Interviewer: Which surface does this minibinder cover on its target, a bacterial pyridoxamine 5'-phosphate oxidase N-terminal domain-containing protein?

Target: MKTTIDSTIKQYINQSVLCWLATLDEDHFPNVSPKEMFTCIDDKTLLIANIASPNSVRNIRVHNKVCVSFIDVFVQKGYKVKGIARIIEKNDIDFETKAGIIKSLFTDKFPIHELIEIEVQKIALIQAPSYVLFPEITAEEQIESAKQTYHKQL

Starting binder: GELSPKVKKLLKEVRKEYKKLSKKFEAKAGSLKIKDFMKIGARLFNVGELLEYASSPDFANSSYSEEEKLEMLKMAMDVIKNTKIDDLN

Co-folded model of the target and the binder:
């Protein structure tokens, strides 16, 4: 199990339109919400802008262990990142610098109400069982299979 | 507890704007680029989740101050107002 973001994992982060942040609510039920503005700022740190998810922030203030997933549904691979989250408030000394990183990568059209900073603890591969069962299977074959599956559902 | 008049008013306004954005999204979903469809869907999901919580007794009975409740609702309104589906073509 990896504990740092390597170049492959960074590629999944940078290519993802959405990541999925799992948090634990005060009743200890998991909550999952999609996020659209995020990056890694070094090999142990994820940064997520909170623009529309007060539930995620509320949950992190109560329980700071989180999981973030980055999945390519066509390749049928991705990563889940377990980490320790903290909320960066507007009045925190590093807020403007870190919000600036997000705005430079995405847009400044949305007010950023908080930042969620995640210290990476564990990283695990997520992949379709076909990659395990058939070691010679290619990403191109998996992409084509996924296209056929989603075309049938459209 | 009971929500203050200011919180009730803002909640009603957010619901109204959420419905307008949701209807516009539904009408234009088939013509949106997949990236825009995913992003706007995520925004609607998150605002919808907040509105569900804000409409529940748990929100009214929460330990959040009036100011905190207003800030949550203003956050949702900001996202709705800055999601401009008509400009995506």
């Amino acid at each position: 199990m990896k504990t740092t973001i390597d170049s492959t994992i960074k590629q999944y982060i940078n290519q993802s339109v959405l990541c999925w942040l799992a948090t634990l609510d005060e009743d200890h039920f998991p909550n999952v919400s999609p996020k659209e503005m995020f990056t890694c700022i070094d090999d142990k740190t994820l940064l997520i802008a909170n623009i529309a998810s007060p539930n995620s922030v509320r949950n992190i203030r109560v329980h700071n262990k989180v999981c973030v997933s980055f999945i390519d549904v066509f390749v049928q691979k991705g990563y889940k990142v377990k980490g320790i989250a903290r909320i960066i408030e507007k009045n925190d000394i590093d807020f403007e610098t870190k919000a600036g990183i997000i705005k430079s990568l995405f847009t400044d059209k949305f007010p950023i109400h908080e930042l969620i900073e995640i210290e990476v603890q564990k990283i695990a591969l997520i992949q379709a069982p076909s990659y395990v069962l058939f070691p010679e299977i290619t990403a191109e074959e998996q992409i084509e299979s996924a296209k056929q599956t989603y075309h049938k559902q459209l | 507890g009971e929500l203050s008049p200011k919180v009730k008013k803002l909640l009603k306004e957010v619901r109204k704007e959420y419905k307008k954005l949701s209807k516009k999204f539904e009408a234009k979903a088939g013509s949106l680029k997949i990236k825009d469809f995913m992003k706007i869907g995520a925004r609607l999901f998150n605002v919808g989740e907040l509105l569900e919580y804000a409409s529940s007794p748990d929100f009214a009975n929460s330990s959040y101050s009036e100011e905190e409740k207003l800030e949550m609702l203003k956050m949702a309104m900001d996202v709705i107002k800055n999601t401009k589906i008509d400009d995506l073509n």

Designer: A patch of strands, loops and a short helical stretch. The binder's second helix runs across target Val17, Leu18, Pro34 and Glu36 toward Pro54 and Arg58. Its fourth helix lies against target Ile51, Ala52, Phe110, Pro111 and His113. Structures and outcomes here are computed, each effect judged by a prediction model's interface score without lab measurement.

Interviewer: With that binder as the baseline, how does a mutant with Tyr53 to Gln, Met75 to Tyr and Thr83 to Ile fare?

Designer: It is inferior by the score. Gln53 leaves target Arg58 for Pro54 and a hydrogen bond to Asn55. Tyr75 keeps target Ile51 but trades Pro54 and His113 for Ala52 and Phe110, while Ile83 makes no lasting contact. Binder Arg43 and Asn82 both lose target Phe110, which may outweigh new hydrogen bonds elsewhere.

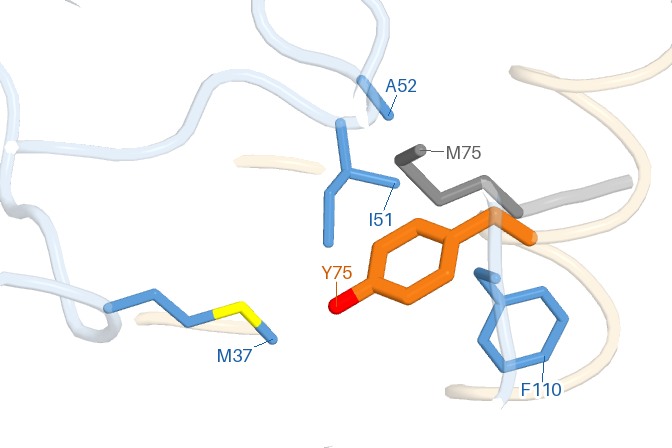
Met75 to Tyr near target Ile51, Ala52 and Phe110, with the old side chain gray, the new one orange and target residues blue. Only one of the repeated predictions is pictured each time, with dashes for its possible hydrogen bonds; the discussion ignores those that don't recur across predictions.

Interviewer: What about Arg43 to Phe, Asn46 to Ser and Ser65 to Ala?

Designer: Far inferior by the score, with no reliable placement on the target. In the baseline, Arg43 forms a salt bridge with target Glu36, and Asn46 hydrogen-bonds to the backbone of target Pro34. Phenylalanine has no charge and serine has less reach, so both links are probably lost. Ser65 has no lasting contact to lose.

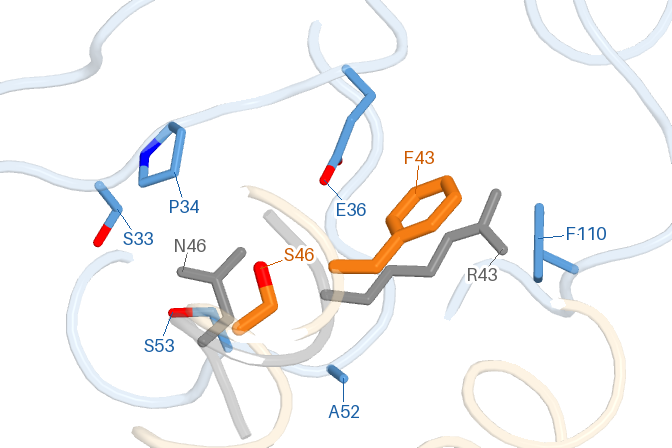
Asn46 to Ser and Arg43 to Phe, beside target Pro34, Glu36 and Phe110.

Interviewer: And Lys35 to Leu, Lys39 to Asn and Arg43 to His?

Designer: The score rates this mutant far inferior, and its position is uncertain. Both lysines normally rest against target Val17, with Lys39 also touching Glu36. The substitutions strip positive charge from around that acidic residue, and histidine, short and mostly neutral, is a doubtful substitute in a salt bridge.

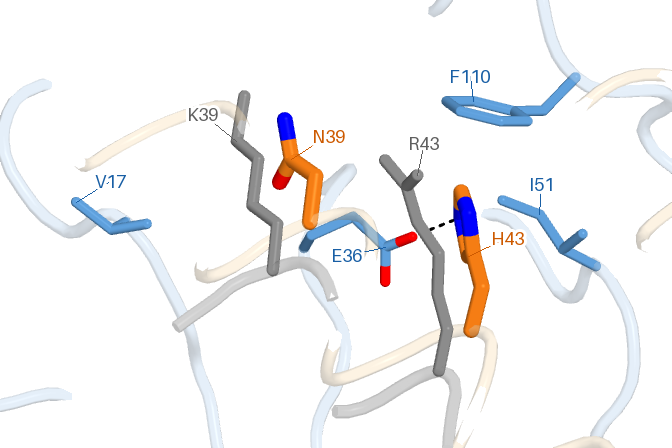
Arg43 to His and Lys39 to Asn, near target Val17, Glu36 and Phe110.

Interviewer: Suppose we take Lys39 to Gly, Arg43 to Ser and Asn46 to Tyr.

Designer: That is far inferior by the score, and no dependable complex emerges. Both basic side chains facing target Glu36 disappear, glycine tends to destabilize helices, and tyrosine may crowd the space by target Pro34. Any of these could contribute.

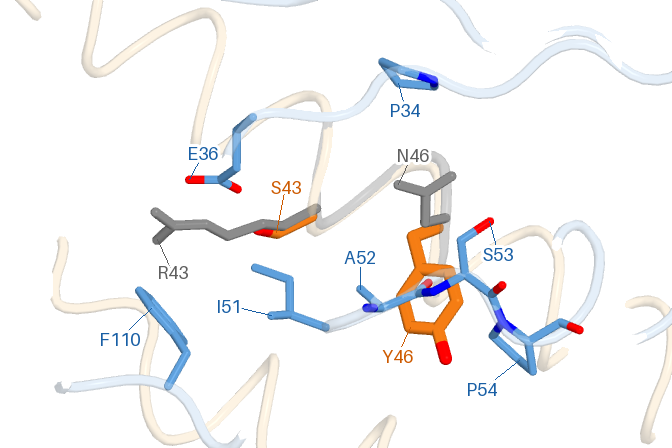
Asn46 to Tyr and Arg43 to Ser, with target Pro34, Glu36 and Ala52.

Interviewer: How do Lys39 to Arg, Asn46 to Phe and Tyr53 to Glu do?

Designer: By the score they are far inferior, leaving the docking unresolved. Position 39 keeps its charge, but a phenylalanine side chain cannot donate Asn46's hydrogen bond to the target backbone. Glutamate might pair with target Arg58, but gives up the ring that lies against it.

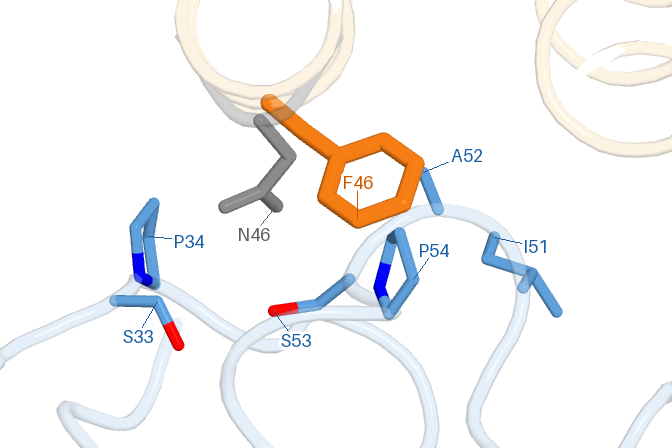
Asn46 to Phe, among target Pro34, Ala52 and Ser53.

Interviewer: What comes of Met38 to Val, Lys39 to Arg and Thr83 to Tyr?

Designer: A far inferior score, with no trustworthy arrangement. Met38 reaches target Val17 and Leu18, where a shorter, branched valine may fall short. Arginine is bulkier than lysine, and tyrosine adds a ring where Thr83 only grazes target Phe110. The contacts don't single out a cause.

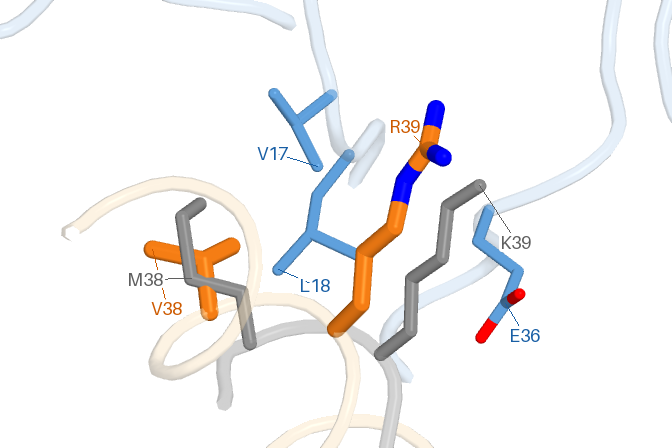
Met38 to Val and Lys39 to Arg, next to target Val17, Leu18 and Glu36.

Interviewer: Then Arg43 to Leu, Tyr53 to Phe and Met75 to Gln?

Designer: This mutant scores as far inferior and cannot be placed with confidence. Leucine cannot maintain the salt bridge to target Glu36, a plausible cause. Position 53 loses only a hydroxyl, while position 75 becomes polar beside target Ile51 and His113; their separate effects can't be read here.

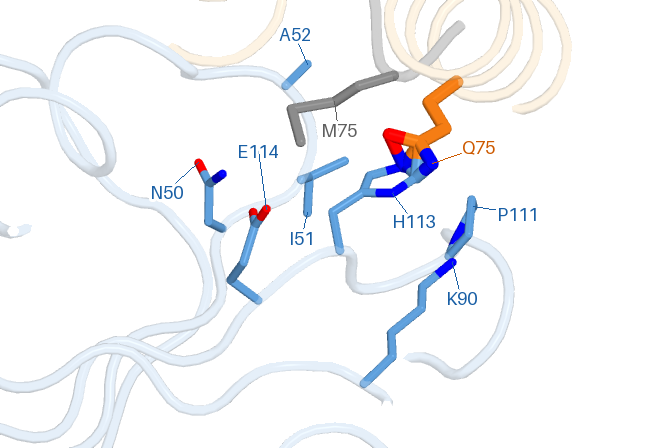
Met75 to Gln, near target Ile51, Ala52 and His113.

Interviewer: What happens with Arg43 to Trp, Asp78 to Arg and Val79 to Ile?

Designer: The result is far inferior by the score, without a credible binding position. Tryptophan might cover target Phe110 but offers Glu36 no charge. Arg78 reverses a charge beside target Pro111, and Ile79 adds bulk against target Ile51 and Ala52.

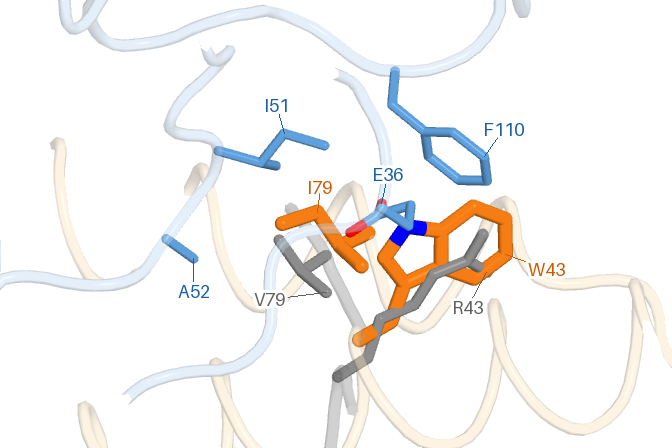
Arg43 to Trp and Val79 to Ile, with target Glu36, Ile51, Ala52 and Phe110.

Interviewer: And Glu49 to His, Met75 to Gln and Val79 to Phe?

Designer: Far inferior by the score, with the binder's placement in doubt. Glu49 only brushes target Asn31 and Asn55, and Met75 lies on target Ile51, Pro54 and His113. Val79 sits against target Ile51 and Ala52, where a large ring may not fit, though that substitution isn't isolated.

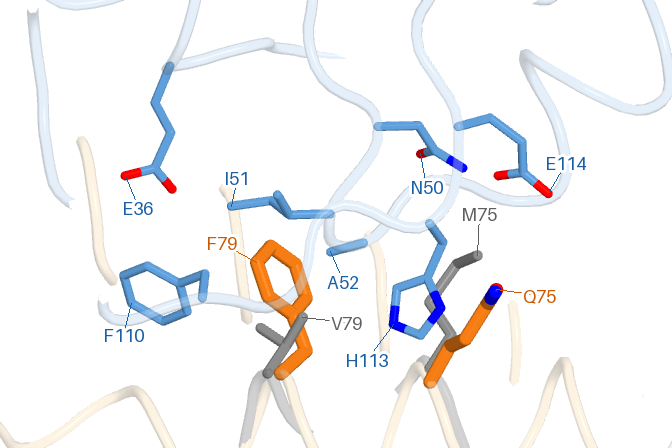
Met75 to Gln and Val79 to Phe, beside target Ile51, Ala52 and His113.

Interviewer: Where do Met38 to Gln, Met75 to Phe and Thr83 to Ser land?

Designer: They are inferior by the score. Gln38 retains the contacts with target Val17 and Leu18, while Ser83 has no steady partner. Phe75 keeps target His113 and gains Pro111 but leaves Ile51 and Pro54. Binder Tyr53 picks up target Pro54, but binder Arg43 packs less against target Glu36. A ring at 75 may seat the binder less favorably.

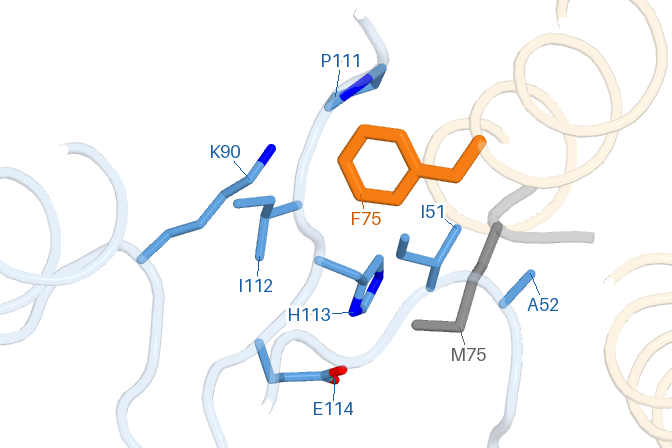
Met75 to Phe, near target Ile51, Pro111 and His113.

Interviewer: What about Leu50 to Ala, Lys74 to Gln and Met75 to Gln?

Designer: This mutant is superior by the score, so all three substitutions enter the baseline. Ala50 still touches target Pro54, and position 74 has no lasting contact before or after. Gln75 gives up target Ile51 and Pro54 but hydrogen-bonds to His113, which suits an amide. Since Gln75 also appears in two far inferior mutants, its company evidently matters, and the credit belongs to the set.

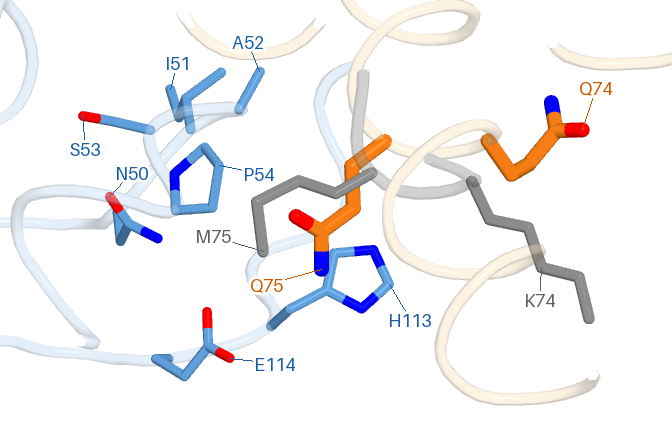
Met75 to Gln and Lys74 to Gln, with target Ile51, Pro54 and His113.

Interviewer: From that baseline, how do Asn46 to Glu, Val79 to Asp and Asn82 to Asp fare?

Designer: The score is far inferior, and no reliable complex forms in the prediction. A charged glutamate side chain cannot donate the hydrogen bond to target Pro34. Val79 and Asn82 both touch target Phe110 in this baseline, so two more acids arrive there. Their individual effects are hidden.

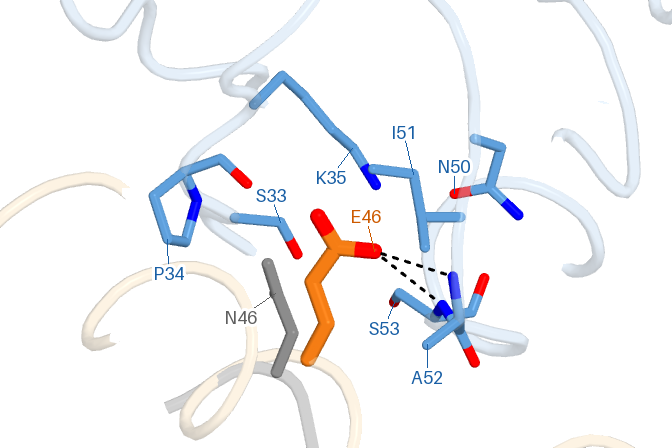
Asn46 to Glu, among target Ser33, Pro34 and Ala52.

Interviewer: And Arg43 to Phe, Tyr53 to Asn and Val79 to Leu?

Designer: Far inferior by the score, with no settled position. Phenylalanine again removes the charge facing target Glu36. Asparagine offers target Arg58 less surface than tyrosine, and leucine needs more room against target Ile51, Ala52 and Phe110.

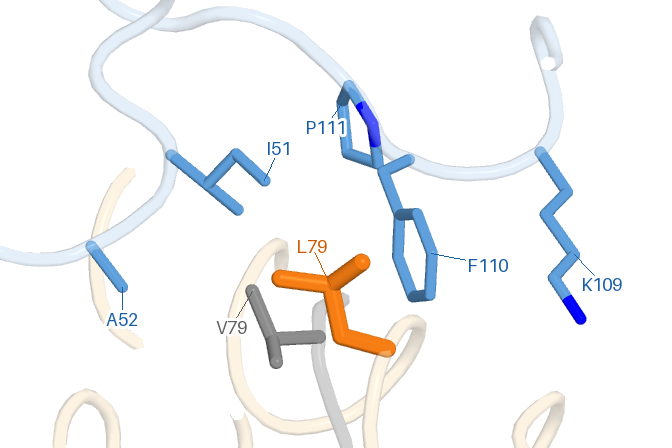
Val79 to Leu, beside target Ile51, Ala52 and Phe110.

Interviewer: What of Arg43 to Val, Asn46 to Thr and Asn82 to Asp?

Designer: They make a far inferior mutant by the score, its docking uncertain. Valine cannot pair with target Glu36, threonine may not reach the backbone of target Pro34, and Asp82 puts a charge against target Phe110. Two branched residues may also strain the helix.

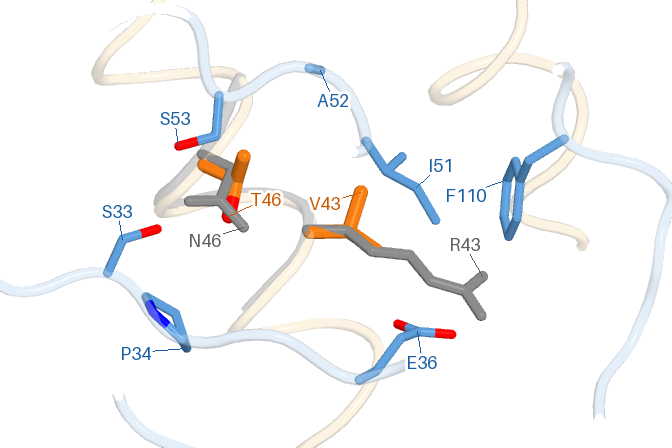
Asn46 to Thr and Arg43 to Val, near target Pro34, Glu36 and Phe110.

Interviewer: How about Val47 to Ile, Met72 to Gln and Val79 to Asp?

Designer: The score rates it superior, and it becomes the baseline. Asp79 releases target Ile51, keeps Ala52 and Phe110, and gains a hydrogen bond to His113. Ile47, like valine, only skims target Ala52, and position 72 has no steady contact before or after. Binder Glu49 gains a backbone hydrogen bond with target Asn55, although binder Asp58 approaches the like-charged target Asp27. The new hydrogen bonds may explain the gain, and suggest that Asp79 alone did not cause the earlier three-acid mutant's drop.

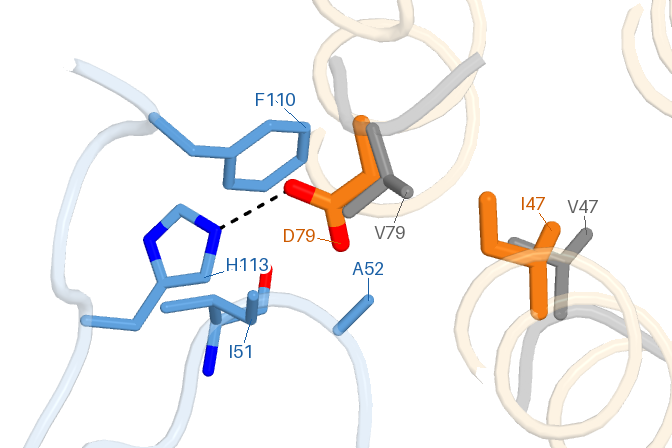
Val79 to Asp and Val47 to Ile, with target Ile51, Ala52, Phe110 and His113.

Interviewer: On that design, what do Arg43 to Asn, Asn46 to Leu and Ala50 to Ser do?

Designer: They leave it far inferior by the score, with no convincing placement. Arg43 now bridges to both target Glu36 and Asp108, which neutral asparagine cannot do. Leucine resembles Asn46 in size but lacks its donor for target Pro34, and serine adds a hydroxyl against the nonpolar target Pro54.

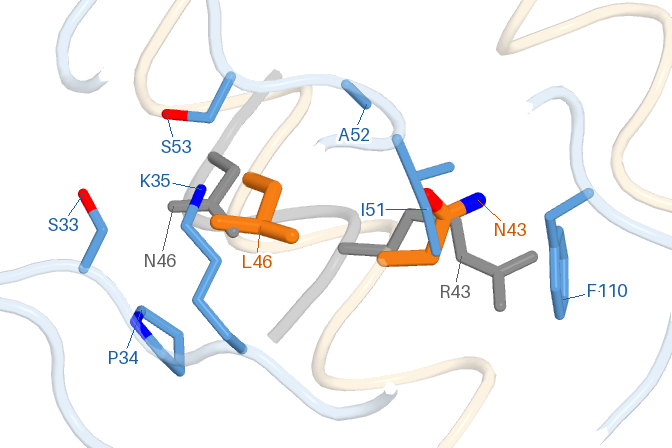
Arg43 to Asn and Asn46 to Leu, beside target Pro34, Ser53 and Phe110.

Interviewer: And Lys35 to Tyr, Ile47 to Phe and Glu49 to Leu?

Designer: By the score that is far inferior, and the complex is unresolved. Glu49 hydrogen-bonds to target Asn31 and Asn55, and leucine's side chain has no polar group to offer. Rings replacing Lys35 at target Val17 and Ile47 near target Ala52 could also crowd the interface.

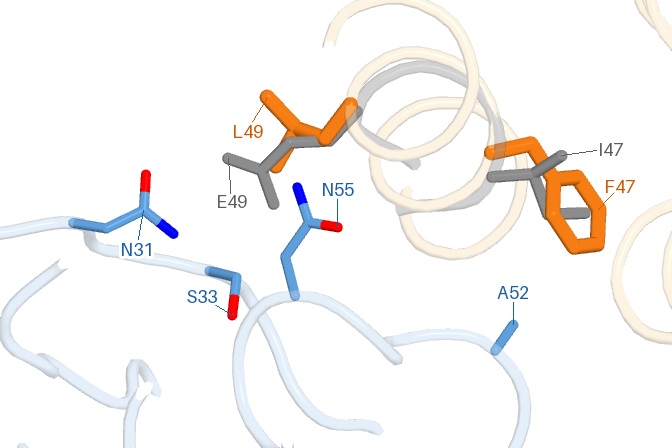
Glu49 to Leu and Ile47 to Phe, near target Asn31, Ala52 and Asn55.

Interviewer: Which design is best overall?

Designer: The one carrying Val47 to Ile, Leu50 to Ala, Met72 to Gln, Lys74 to Gln, Met75 to Gln and Val79 to Asp. It is far superior to the start by the score, with a confidently predicted interface.

Final binder: GELSPKVKKLLKEVRKEYKKLSKKFEAKAGSLKIKDFMKIGARLFNIGEALEYASSPDFANSSYSEEEKLEQLQQAMDDIKNTKIDDLN

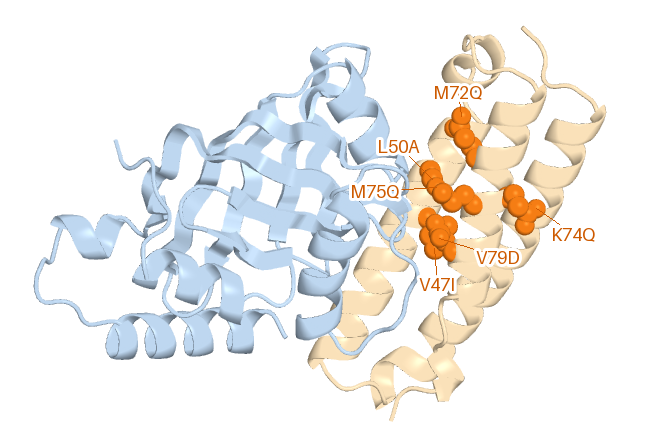
The whole final complex, with the target pale blue, the binder pale orange and side chains that differ from the start as orange spheres.

Interviewer: So what does this target want from a binder?

Designer: The predictions favor Arg43, for a long positive side chain reaching target Glu36 and Asp108, and Asn46, for a compact donor to the backbone of target Pro34. Every mutant changing either is far inferior, though none changes it alone. Around them, binder Lys35, Met38, Lys39, Ala42 and Phase-matched Phe45 on the same helix supply carbon-rich surface to the patch at target Val17, Leu18 and Pro34. Binder Tyr53 lies on target Arg58, and binder Asn82 on target Phe110.

The favored combinations also offer polar partners, binder Gln75 and Asp79 for target His113 and binder Glu49 for target Asn31 and Asn55, with a small Ala50 against target Pro54. The predictions argue against losing the charge at binder position 43 or the amide at 46 and, more tentatively, against replacing Lys39 or putting rings at 75 or larger hydrophobic side chains at 79.